User: How can a small protein grip a site where a greasy patch lies between helices and strands, with charged side chains around its rim? The target is a bacterial protein with a putative thioesterase domain, and the starting design is a 64-residue minibinder.

Target sequence: MEQWWREGIPLVAAMDARIEKLDDRELIVCAPLAPNRNHMATAFGGSLLALATLTGWGIAKLLAGETATHVVIQRSQMKFLRPVNGQLRARCRWPDDKERKRFDKSLARKNRARIDLEITLFSDTTKAAEFSGRFAALRDTGYG

Starting design: MRRRIESEKGVFEFELDENTDAKELRERARKQGMEKELIAALIIWAAWGNKNAQEVLRELRKLE

Structure prediction before any mutation:
């Protein structure tokens, strides 16, 4: 029984988060406003932070691969630019080839790697926040 | 539940539930040139805790 399958993120269901787009350039995750609103009919800041984290985490997970590698966020910073009063959207671009190669090499040689990812948040199509996060991948060495 | 994967290659839609046939799903995505996108999305959904995605990925591993 593979341990990492049990560590899902139940908050995703509560947020109704969904993959909007995924290709060779980027991952876009979205969520409707209703379950993520505050009393002022704008998005709860915590939901915006969570959505950005889920999006960066998704890219980091794909970079680390399907095996027993564990992915965590080590630090993050978020700058709110304007209220979100529409659909929540978070966009994370794939890192470039140099960053991917560095990440792969570190993971292969040290059983761990880190990568800094930038996520842009939108209210529908209007930029609303900036997120930066450091994600770490750890290869399973029996400490599971 | 209805799932949709959009990419530069097009849009792939399918039902992801307890009745999803993993082999048939992969072949449909392969015919549309979107197998890589399907697998990547399933990995993310499974890691997010979607049990149906987890089961589909488990079933696909058995075919390897």
């Amino acid at each position: 029984m593979e341990q990492w399958w049990r560590e899902g993120i139940p908050l995703v269901a509560a947020m109704d988060a969904r993959i909007e787009k995924l290709d060779d350039r980027e991952l876009i995750v979205c969520a409707p406003l209703a379950p993520n609103r505050n009393h002022m009919a704008t998005a709860f800041g915590g939901s915006l932070l969570a959505l950005a984290t889920l999006t960066g985490w998704g890219i980091a997970k794909l970079l680390a691969g399907e095996t027993a590698t564990h992915v965590v966020i080590q630090r993050s910073q978020m700058k709110f630019l304007r209220p979100v009063n529409g659909q929540l959207r978070a966009r994370c671009r794939w890192p470039d080839d140099k960053e991917r190669k560095r990440f792969d090499k570190s993971l292969a040689r040290k059983n761990r790697a880190r990568i800094d990812l930038e996520i842009t948040l939108f209210s529908d199509t209007t930029k609303a926040a900036e997120f930066s996060g450091r994600f770490a991948a750890l290869r399973d060495t029996g400490y599971g | 539940m209805r799932r949709r994967i959009e990419s530069e290659k097009g849009v792939f839609e399918f039902e992801l539930d307890e009745n999803t046939d993993a082999k048939e799903l992969r072949e449909r995505a392969r015919k549309q040139g979107m197998e890589k996108e399907l697998i990547a999305a399933l990995i993310i959904w499974a890691a997010w805790g979607n049990k149906n995605a987890q089961e589909v990925l488990r079933e696909l591993r058995k075919l390897e």

Reply: It has to bury the nonpolar surface while keeping polar groups paired or exposed to water. Here the binder lays its second helix across the patch and its first strand beside a target strand. Every structure and binding outcome we discuss is computed, not measured.

User: The first trial is A47→W. Binder A47, on the second helix, rests against target W57 and K61. What happens?

Reply: The substitution is expected to reduce affinity sharply, and no reliable bound structure emerges. The indole probably lacks room against the target helix.

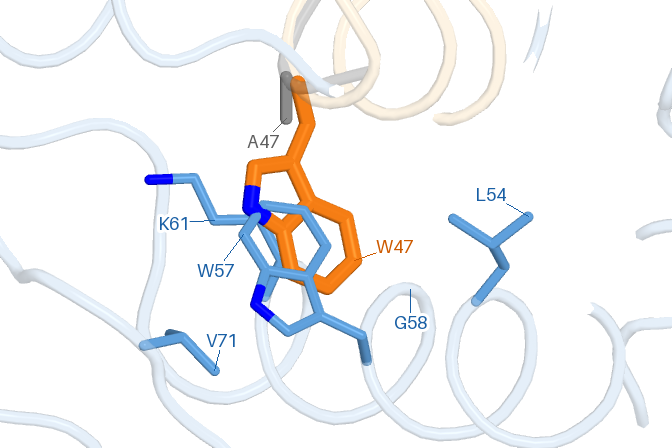
A47→W is overlaid on the earlier pose near target W57, G58 and K61, with the old side chain gray, the new one orange and target residues blue. In every panel, a dashed line is a polar contact in that particular model; the text goes by what most predictions agree on, which may be fewer bonds.

User: What about A47→L, facing the same target W57 and K61?

Reply: Again a large reduction in affinity is expected, with the binder's placement uncertain. Even leucine seems too big for this gap.

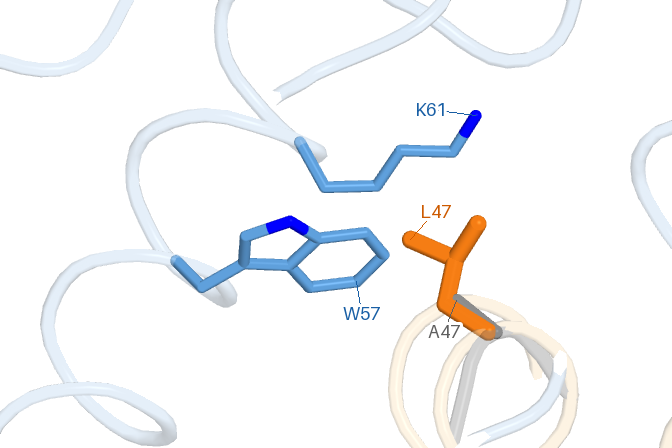
A47→L is overlaid on the earlier pose beside target W57 and K61.

User: And R4→K/I43→N? Binder R4, on the first strand, grazes target I19, while I43 lies against target K61, L62 and E66.

Reply: The pair is expected to reduce affinity and yields no dependable pose. Asparagine may cover L62 and the carbon chain of K61 poorly, though R4→K could contribute.

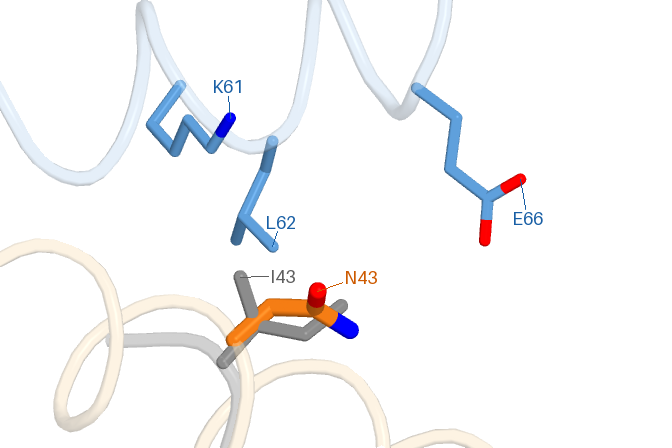
I43→N is shown with target K61, L62 and E66.

User: Next is W48→A. Binder W48 contacts target V12, I19, V29, L54 and W57, and makes a backbone hydrogen bond with I9.

Reply: Expect a steep reduction in affinity. The complex is no longer convincingly modelled, probably because a methyl group cannot fill the hydrophobic pocket that held the indole.

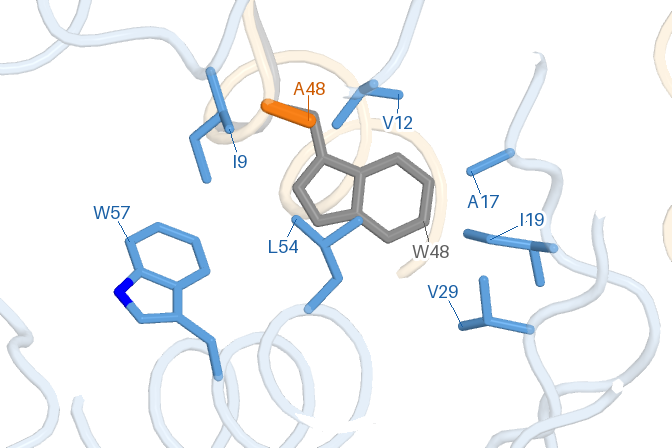
W48→A is overlaid on the earlier pose among target V12, I19, V29, L54 and W57.

User: How does E8→R/A47→Y fare? Binder E8, in a loop, forms a salt bridge with target R25 but sits near the like-charged D23. A47 meets target W57 and K61.

Reply: Affinity is expected to fall greatly, with no settled pose. Crowding at 47 would fit the earlier trials, although the charge reversal may also matter.

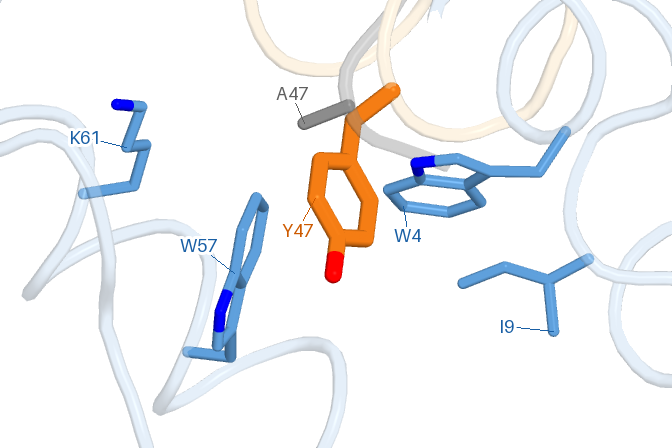
A47→Y is shown with target W4, I9, W57 and K61.

User: Take S7→T/W48→A. Binder S7 touches target D23, and W48 occupies its pocket.

Reply: This is expected to reduce affinity severely, leaving the binding mode unclear. W48→A does that alone, so we learn little about threonine.

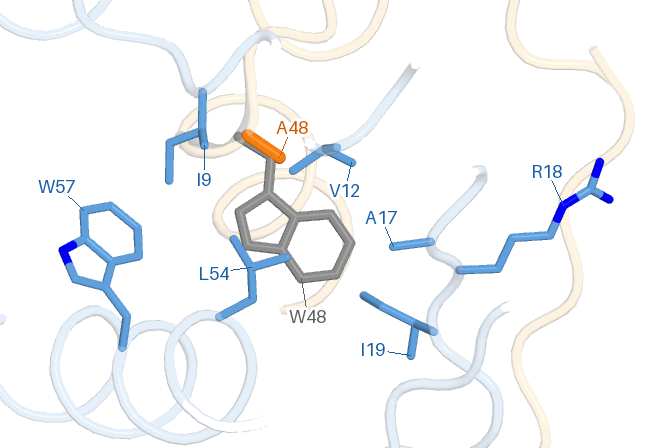
W48→A is overlaid on the earlier pose near target I9, V12, I19, L54 and W57.

User: What of A47→R/L57→Y? Binder A47 faces target W57 and K61, while binder L57, on the third helix, has no lasting target contact.

Reply: A major reduction in affinity is expected, without a trustworthy pose. Arginine may crowd the gap and repel K61, and the tyrosine's effect is unknown. The starting sequence remains the best design so far.

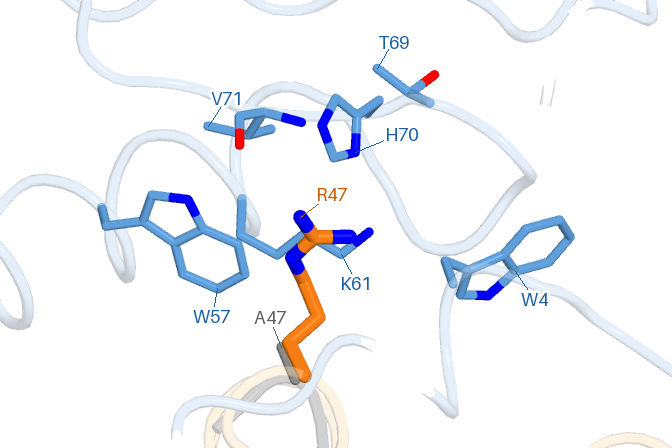
A47→R is overlaid on the earlier pose near target W57, K61 and H70.

User: Now E6→R/E37→I. Binder E6 makes a backbone hydrogen bond with target L22, and E37, on the second helix, lies near the like-charged target D24.

Reply: Together they are expected to enhance affinity, and both carry forward. R6 keeps the backbone bond, forms a salt bridge with target E20 and leans on K21 despite their shared charge. I37 settles against target L22. The new charge pair, relieved repulsion and added nonpolar contact could each help.

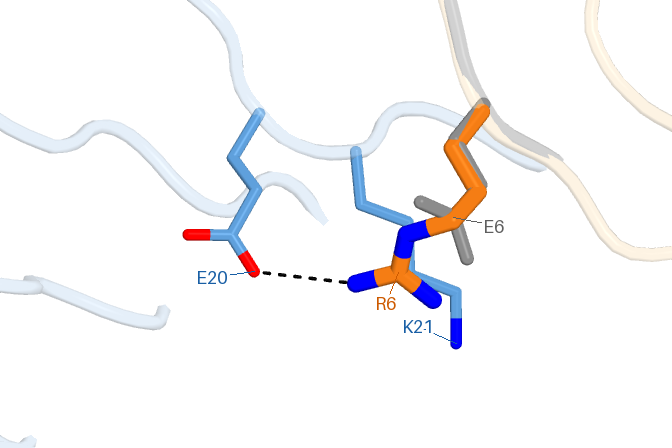
E6→R is shown with target E20 and K21.

User: On that background, what does I5→F/I44→Y do? Binder I5 brushes target L22, while I44 nestles among target I19, L27, G58 and L62.

Reply: It is expected to reduce affinity heavily, and no credible complex forms in the prediction. Tyrosine may overfill that hollow or bury an unpaired hydroxyl, but F5 could share responsibility.

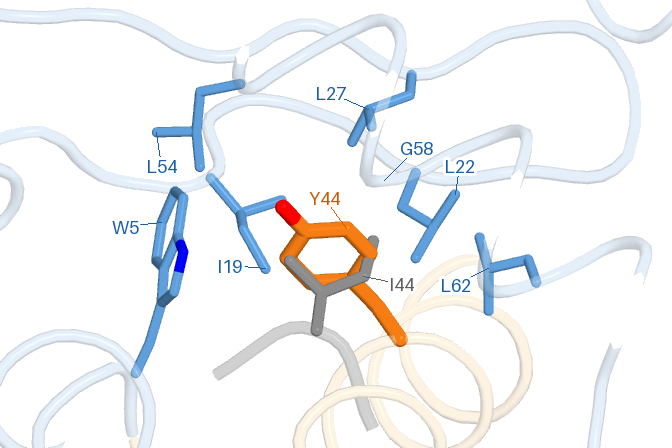
I44→Y is shown with target I19, L22, L27, G58 and L62.

User: And A41→P? Binder A41 only skims target I19 and L22.

Reply: Reduced affinity is expected, although P41 does contact L22. Proline lacks a backbone NH and probably strains the binding helix.

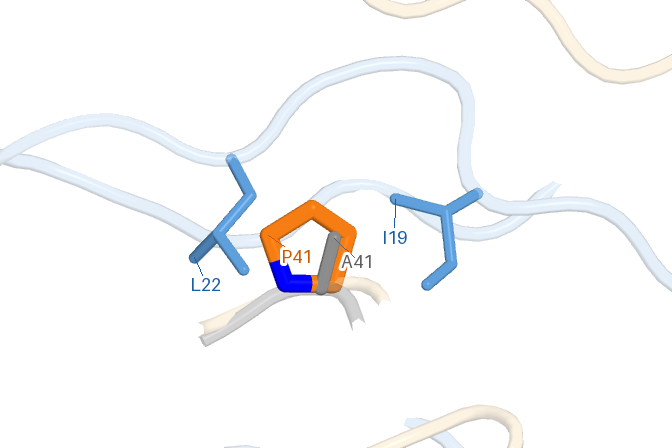
A41→P is shown with target I19 and L22.

User: Consider I37→V/I44→V. Binder I37 covers target L22, and I44 meets target I19, L27, G58 and L62.

Reply: Trimming both is expected to reduce affinity. V37 hardly reaches L22, V44 loses L27, and binder I43 loses target K61. The shorter side chains apparently loosen the fit, though their effects cannot be separated.

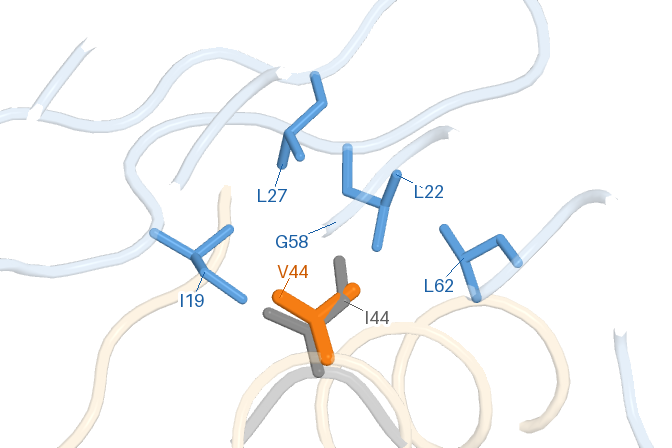
I44→V is shown with target I19, L22, L27, G58 and L62.

User: What about W48→N/Q54→E? Binder W48 sits in its pocket, and Q54, on the third helix, makes no consistent target contact.

Reply: Affinity is expected to drop drastically, and the pose is unresolved. Like alanine, asparagine probably leaves the pocket underfilled, though E54 is untested alone.

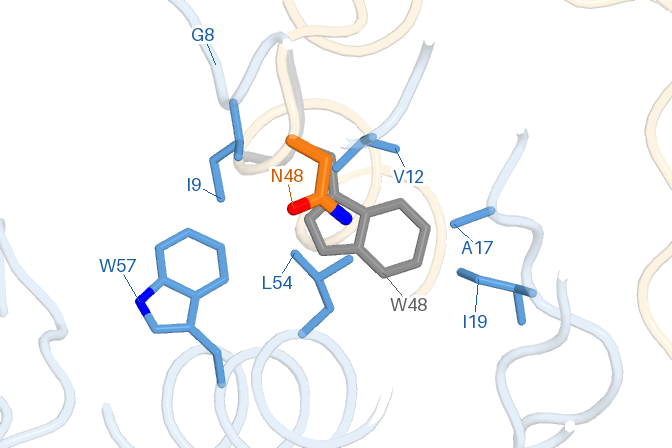
W48→N is overlaid on the earlier pose near target I9, V12, I19, L54 and W57.

User: Then W45→I, where the binder's tryptophan lies against target I19?

Reply: This substitution is expected to enhance affinity and joins the best design so far. I45 still contacts I19, and binder M1 gains contact with target R18. A compact side chain may let the surfaces settle together, but the contacts offer no firm explanation.

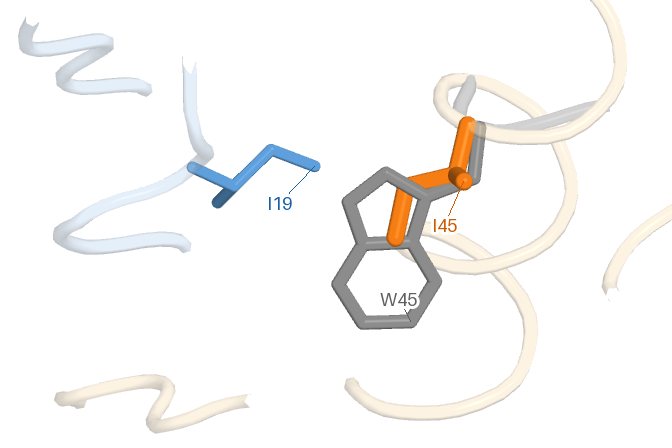
W45→I is shown with target I19.

User: How about I37→F/A40→V? Binder I37 rests on target L22, and A40 on target L62.

Reply: The expected result is a large reduction in affinity. F37 spreads over target L22, D23 and D24, and V40 touches L22 and L62. However, binder R6 loses its backbone bond to target E20 and its contact with K21. Bulk near L22 may displace the binder's strand.

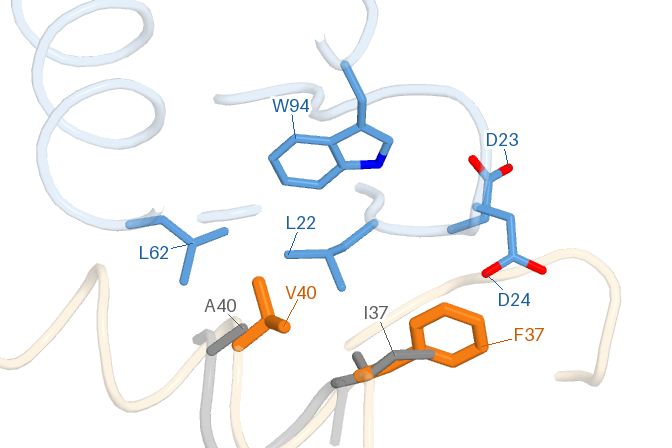
I37→F/A40→V is shown with target L22, D23, D24, L62 and W94.

User: And E8→N/A40→Q? Binder E8 pairs with target R25 and lies near the acidic D23 and D24. A40 touches target L62.

Reply: The combination is expected to enhance affinity, so both are kept. N8 gives up the salt bridge but rests on D23, making a backbone hydrogen bond there and another hydrogen bond to D24. Q40 still meets L62. A neutral amide plausibly suits this acidic loop, though glutamine may contribute too.

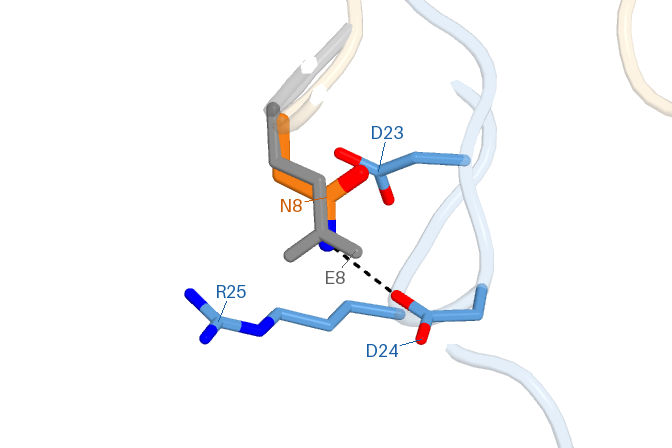
E8→N is shown with target D23, D24 and R25.

User: What does A47→G/E64→D do? Binder A47 now rests on target W57, and E64, at the chain's end, has no stable target contact.

Reply: Enhanced affinity is expected, and both carry forward. G47 lightly touches target G8, I9 and W57, D64 stays clear of the target, and binder I37 loses a contact with target D23. Glycine may ease a tight approach, consistent with the larger residues tried there, but its effect is not isolated.

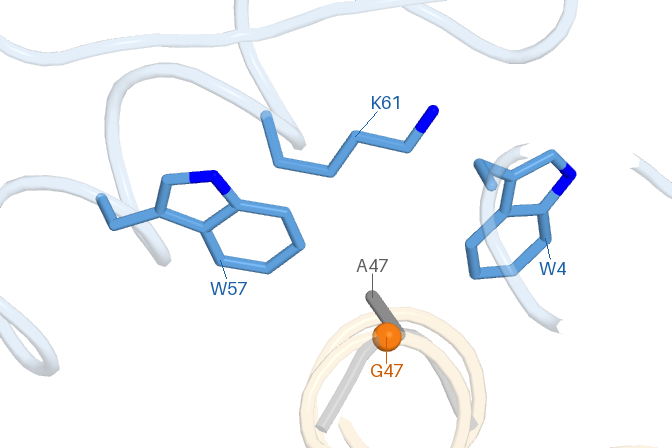
A47→G is shown with target W4, W57 and K61.

User: Which design comes out best overall?

Reply: The one carrying E6→R/E8→N/E37→I/A40→Q/W45→I/A47→G/E64→D. It is expected to enhance affinity greatly over the start, and its interface is confidently modelled.

Final design: MRRRIRSNKGVFEFELDENTDAKELRERARKQGMEKILIQALIIIAGWGNKNAQEVLRELRKLD

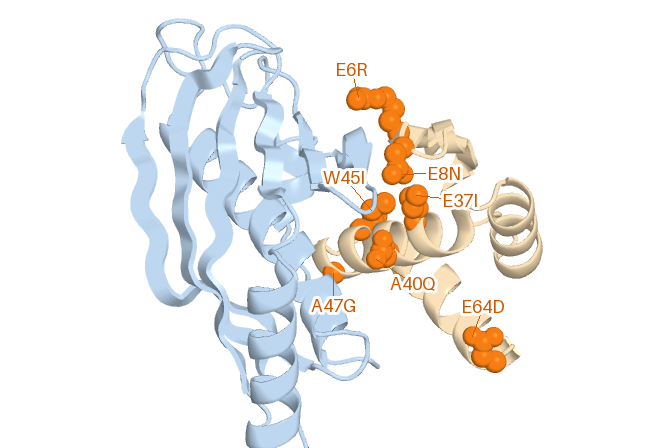
The final complex shows the target in pale blue and the binder in pale orange, with side chains that differ from the start as orange spheres.

User: So what does this target want from a binder?

Reply: The predictions favor a snug hydrophobic helix face. Binder W48 fills the pocket formed by target V12, I19, V29, L54 and W57. Isoleucines at binder 37, 43, 44 and 45 cover the surface around target I19, L22, L27 and L62, while glutamine is accommodated at 40. Binder 47, facing target W57, favors alanine or glycine.

At the rim, they favor backbone pairing with the target strand, arginine at binder 6 beside target E20, and a neutral amide at binder 8 beside target D23 and D24, although these preferences come from paired substitutions.

They disfavor bulk at 47, small replacements at 48 and proline at 41. With less certainty, they also argue against asparagine at 43, either valine or aromatic rings at 37 and 44, and acidic side chains facing the target's acidic loop.